Scientist: What surface does this nanobody cover? Its target is a MerR HTH family regulatory protein from Actinomycetes.

Target: MIRIAGHQYGTAAQIADRLGDDVTPTMVRNWARRSGLARHRTTDNNGRPCVLYPLDQAARIEATTRQATRGRRRRVDVEAVAAA

Starting nanobody: EVQLVESGGGLVQPGGSLRLSCAASGFTLSSYFMSWVRQAPGKGLEWVATIIPDFGTTYYVDSVKGRFTISRDNAKKSLYLQMNSLRAEDTAVYYCARLGYVDSDYNDIEAIDHRGQGTLVTVSS

Modelled complex:
Amino acid sequence: MIRIAGHQYGTAAQIADRLGDDVTPTMVRNWARRSGLARHRTTDNNGRPCVLYPLDQAARIEATTRQATRGRRRRVDVEAVAAA
Amino acid sequence: EVQLVESGGGLVQPGGSLRLSCAASGFTLSSYFMSWVRQAPGKGLEWVATIIPDFGTTYYVDSVKGRFTISRDNAKKSLYLQMNSLRAEDTAVYYCARLGYVDSDYNDIEAIDHRGQGTLVTVSS
């Protein structure tokens, strides 16, 4: 993850890990296609293509998705997920 | 080969303005987090501003908010820092920096993988 002024950016897998056990990298990529999650094409430290996503925006989209699925558990704390 | 070349520094009076330019080559500018960082005489590096590749979302250190504007022109492969209302404490060597992806959590300075040689800005009466 890259942190800029307290804002974090990561791959679909890193974002999914931070948001919860029930969040998958596929869900994060779908949010970019369907829900306006920003995506940033860049290269990793090995020169390979990769895509980074903003954690704050992904968390807001995830919260909206969880509310829409009414009856599921409330969104877990992002801090507790990050510590795992 | 990644290269970053800063220009536009100089001597200016307090309250004055300067525009710094950074010519980027060897990579796609629009695909990277790009930053300006500065080093005042006898001090460490200080992060100043970052622009990300999306709709030009920008971040600034609190001491420059409202006075400095980071921007880029992807067609000219150039990054800019417009500096207004300059103060003596803005005196520093300014560096254009590219941020790289890393597997670990890195702050804006730790994530720098390339920077230029810098351009000196002196703000003095």

Colleague: Mostly strands and adjoining loops: target residues M1 to Y9, H40 to D44 and L52, plus Q14 on a helix. Numbering is sequential along each chain, not an antibody scheme. Every structure and binding outcome here comes from computation rather than experiment.

Scientist: If the starting design acquires Y101G, which way does binding move?

Colleague: Upward, the prediction says, making this the current lead. In CDR3, the tyrosine touches target T11, Q14, D44, C50 and L52. Glycine makes a backbone hydrogen bond to target N45, while binder V102 takes over target Q14, D44 and L52. Removing the ring may let its neighbour settle in.

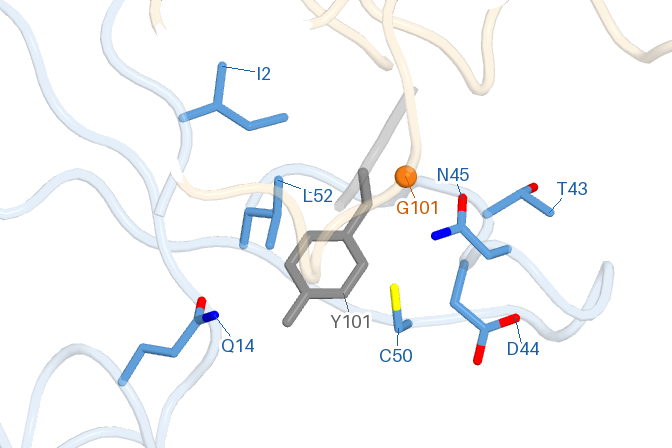
Y101G near target Q14, D44, N45 and L52, with the old side chain gray, the new one orange and target residues blue. These views use one predicted model apiece and draw its polar contacts as dashes; the text counts only contacts that most of the models share.

Scientist: Does Y106T help or hurt?

Colleague: It helps predicted binding greatly, and is kept. In the current lead, this CDR3 tyrosine only grazes the target's first strand. Threonine pairs backbone to backbone with target M1 and R3 and rests against I2. Its branched side chain favors extended backbones, which plausibly suits strand pairing.

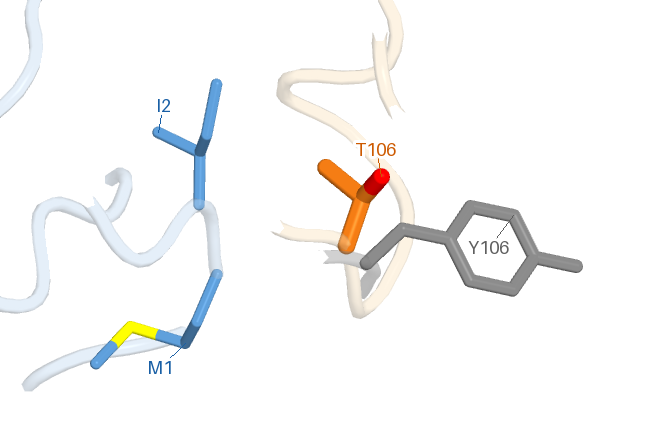
Y106T beside target M1 and I2.

Scientist: Does binding rise after Y32L with S104F?

Colleague: No, it is predicted to fall, so both are dropped. In CDR1, leucine loses the tyrosine's packing against target T43. In CDR3, phenylalanine loses the serine's backbone pairing with target M1. Either loss could be responsible.

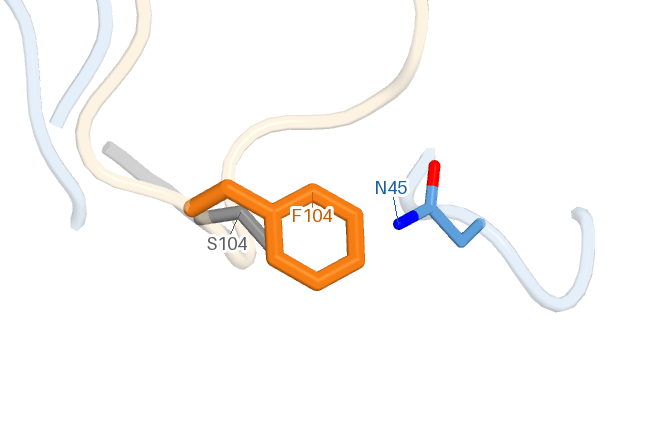
S104F beside target N45.

Scientist: Suppose the current lead acquires F33L and T106Q. Where does binding go?

Colleague: Sharply downward in the model. The CDR1 phenylalanine spans target I2, I4, Y9 and L52, a hydrophobic patch suited to a broad ring; leucine reaches just I4 and T42. Glutamine keeps the backbone bond to target R3 but loses M1 and I2. This round cannot divide the blame.

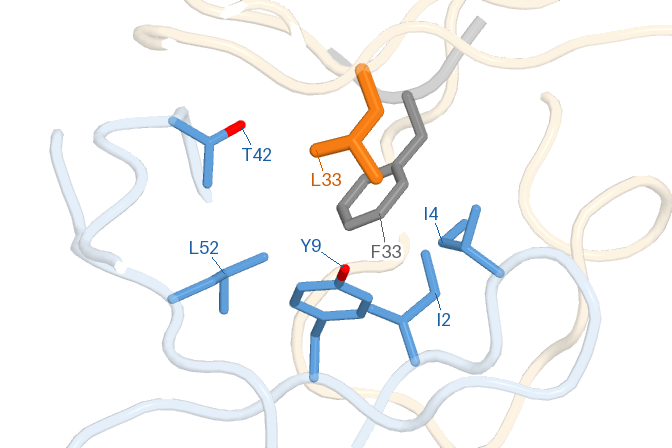
F33L among target I2, I4, Y9, T42 and L52.

Scientist: Is D108E a help or a hindrance?

Colleague: Neither, by prediction, so aspartate stays. This CDR3 position trades backbone pairing with target R3 for packing against I4 and a hydrogen bond to the A5 backbone. Binder D105 also gains a salt bridge with target R18, but the changes seem to cancel.

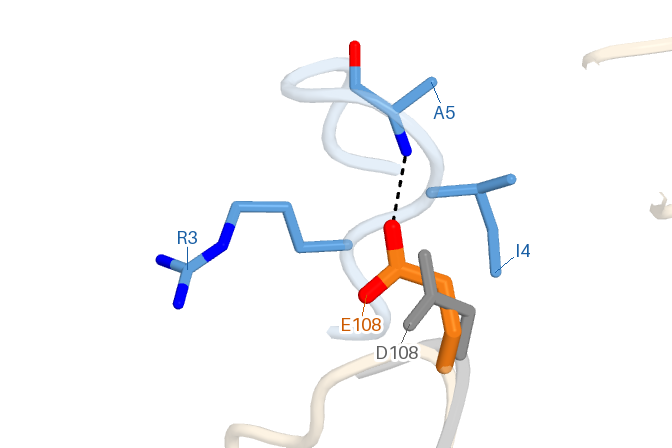
D108E alongside target R3, I4 and A5.

Scientist: Tell me whether binding rises after V102I.

Colleague: No, computed binding falls. Both side chains lie against target D44 and L52, with a backbone bond to Q14. However, binder D105 loses its hydrogen bond to target M1, so the extra bulk may shift CDR3.

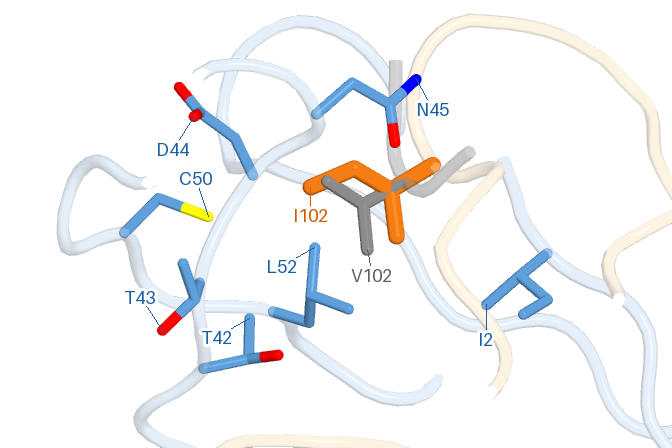
V102I near target I2, D44 and L52.

Scientist: Which direction would D105Y take it?

Colleague: Steeply downward, the model suggests. The CDR3 aspartate hydrogen-bonds to the backbone of target M1, which tyrosine hardly reaches. A compact carboxylate probably fits that spot better than a bulky, neutral ring.

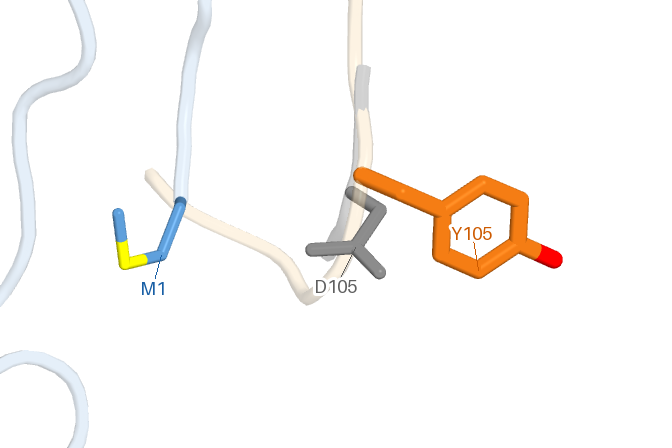
D105Y next to target M1.

Scientist: Do I52L and F55D together help or hurt?

Colleague: They are predicted to help, and both CDR2 replacements join the current lead. Leucine touches target Y9 and H40, as isoleucine does. The phenylalanine has no lasting contact, whereas aspartate hydrogen-bonds to target H40, and binder D108 gains a bond to the target's A5 backbone. A polar partner for histidine is an appealing explanation, but neither replacement appears alone.

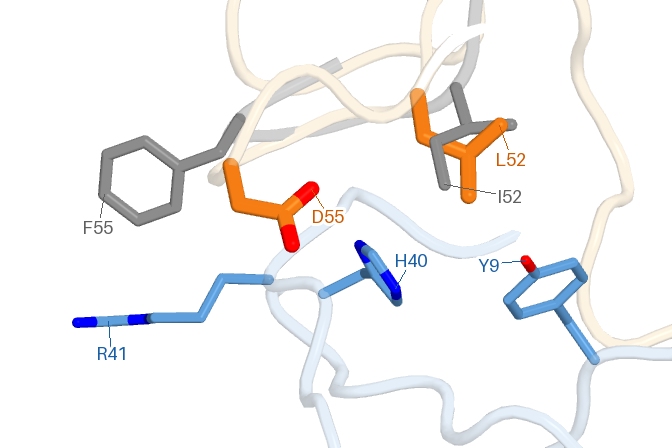
I52L and F55D with target Y9, H40 and R41.

Scientist: Does binding rise with G101Y, restoring the tyrosine?

Colleague: No, it stays about flat in the prediction, and glycine remains. Where glycine now only brushes target N45, tyrosine hydrogen-bonds to M1, Q14 and N45 and covers I2 and L52. Binder V102 loses those last two contacts, so the neighbours seem to compete for one patch. Glycine's earlier advantage apparently depends on the surrounding sequence.

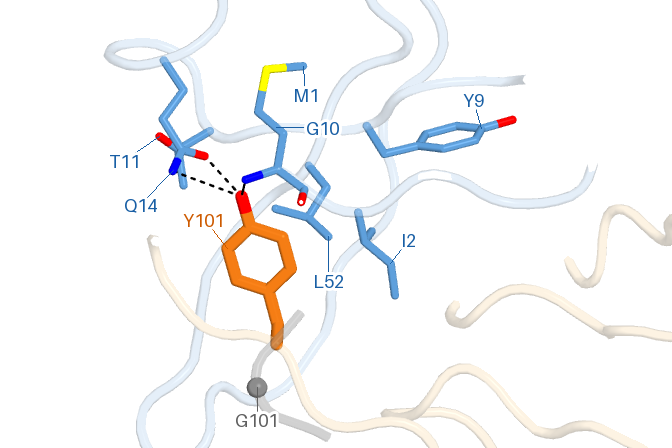
G101Y among target M1, I2, Q14 and L52.

Scientist: Imagine adding P53V and T106G. Which way then?

Colleague: Far downward, as modelled. In CDR2, valine touches target H40 but lacks proline's backbone bond to it and its contact with T42; binder D55 loses its H40 bond too. Glycine retains target R3 but releases M1 and I2. Both replacements free the backbone, which may loosen their loops.

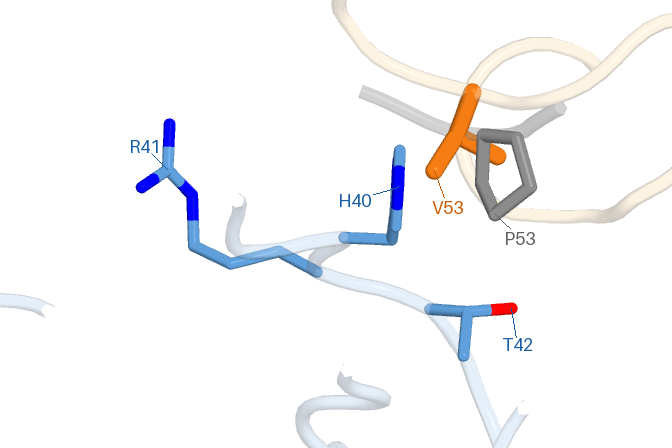
P53V beside target H40, R41 and T42.

Scientist: Does V102S help or hurt?

Colleague: It hurts predicted binding. Valine sits against target I2 and L52, while serine offers only a backbone bond to Q14. Binder D103 loses its own bond there, and binder T106 comes off target I2. A small polar group seems a poor cover for these hydrophobic residues.

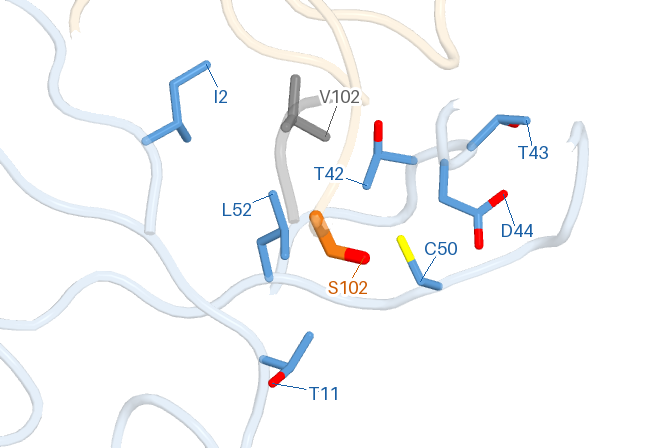
V102S near target I2, D44 and L52.

Scientist: Is there a rise after Y59L?

Colleague: No, expected binding is about level, and tyrosine stays. In CDR2, leucine keeps target I4 and H7 but gives up A5 and Y9, including the Y9 hydrogen bond. Binder F33 picks up target Y9, and binder W47 and D108 reach target I4, perhaps compensating.

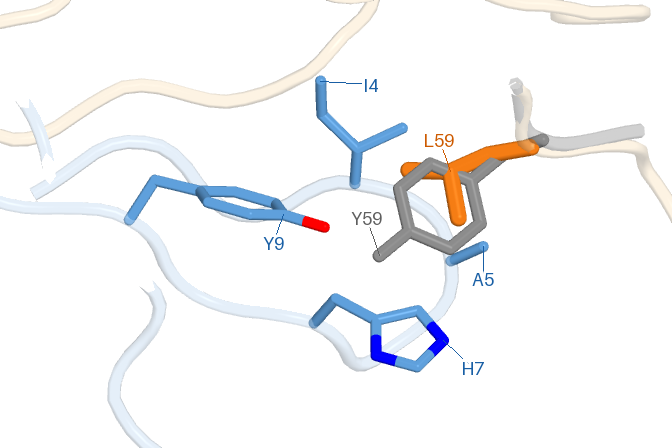
Y59L with target I4, A5, H7 and Y9.

Scientist: If the current lead takes S31H, where does binding head?

Colleague: Downward, by prediction. Either residue at this CDR1 position bonds through its backbone to target T42 and T43. Binder D108 loses its bond to target A5, but the local contacts don't explain the decline.

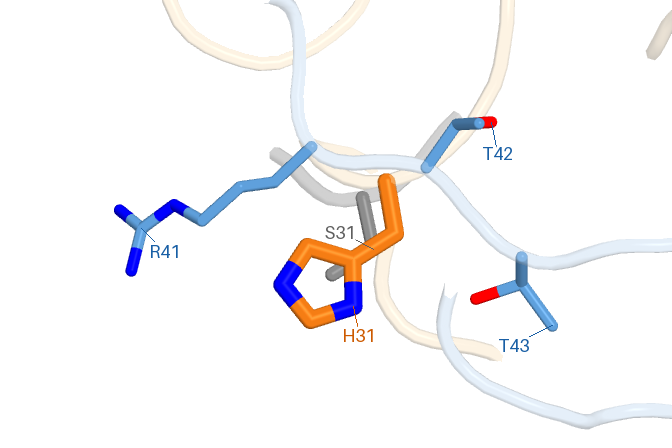
S31H beside target R41, T42 and T43.

Scientist: And D54S, help or harm?

Colleague: Considerable harm, in the model. The CDR2 aspartate nestles against target H40 and R41 and bonds to the R41 backbone. Serine keeps only that bond, while binder P53 and D103 lose theirs to target H40 and Q14. Aspartate's size, and possibly its negative charge near arginine, may suit this strand.

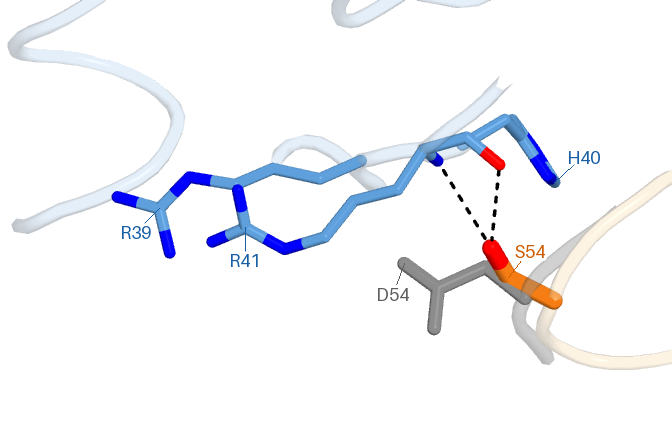
D54S alongside target R39, H40 and R41.

Scientist: Does binding rise when V102S and D108E come together?

Colleague: No, it is predicted to stay flat, so neither is kept. Serine again gives up target I2 and L52. Glutamate adds packing against target I4 while holding both R3 and A5, and binder D105 forms a salt bridge with target R18. Since V102S alone is unfavorable in this same lead, D108E appears to offset it.

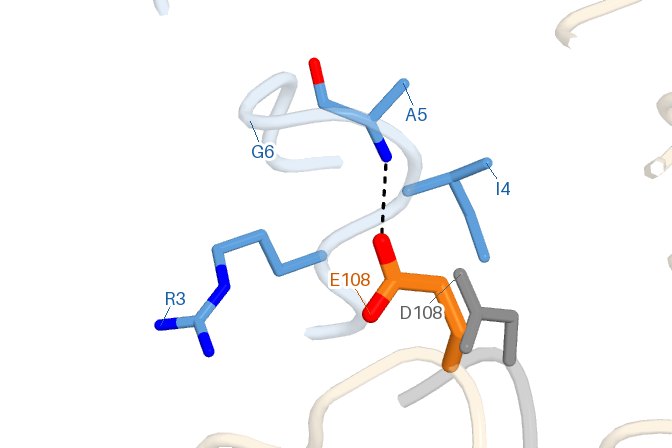
D108E near target R3, I4, A5 and G6.

Scientist: Do D103N and T106Y help or hurt?

Colleague: They hurt, as computed. Asparagine removes a like-charge pairing between CDR3 and target D44, but loses the backbone bond to Q14. Tyrosine keeps the backbone pairing with target M1 and R3, yet both it and binder V102 are off target I2. Those losses may outweigh any relief from repulsion.

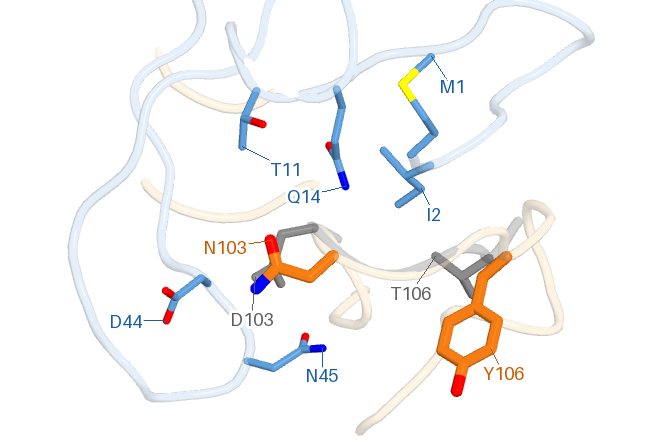
D103N and T106Y with target M1, I2, Q14 and D44.

Scientist: Which design ranks highest overall?

Colleague: The one carrying I52L, F55D, Y101G and Y106T. Its predicted binding is far better than the start's, and its interface is modelled with confidence.

Sequence: EVQLVESGGGLVQPGGSLRLSCAASGFTLSSYFMSWVRQAPGKGLEWVATILPDDGTTYYVDSVKGRFTISRDNAKKSLYLQMNSLRAEDTAVYYCARLGGVDSDTNDIEAIDHRGQGTLVTVSS

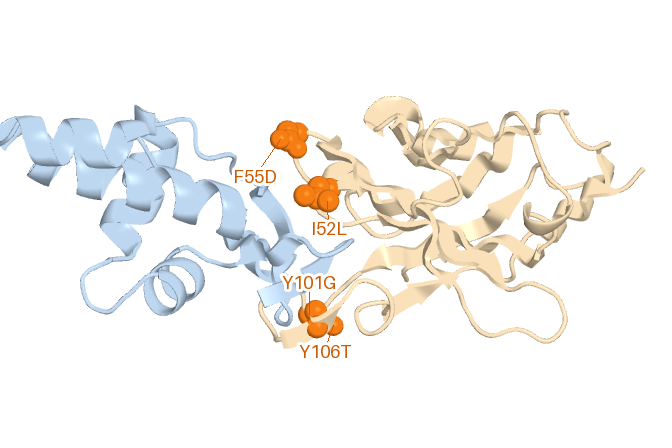
The whole final complex, with the target pale blue, the binder pale orange and side chains that differ from the start as orange spheres.

Scientist: So what does this target want from a binder?

Colleague: The predictions favor backbone hydrogen bonds along two target strands, with hydrophobic cover between them. Binder S104, T106 and D108 pair with target M1 and R3, with threonine preferred at 106 and aspartate beside it at 105. Binder S31, P53, D54 and D55 hold target H40 to T43, where serine at 31 and aspartate at 54 have the clearest support. Between the strands, an aromatic F33 and a compact, nonpolar V102 cover target I2, I4 and L52, though support for F33, like that for P53 and D55, comes from paired replacements.

Binder positions 59, 101 and 108 can tolerate the alternatives seen. The predictions argue against bulky rings at 31, 105 and 106, shortening D54, and either enlarging V102 or making it polar without compensation.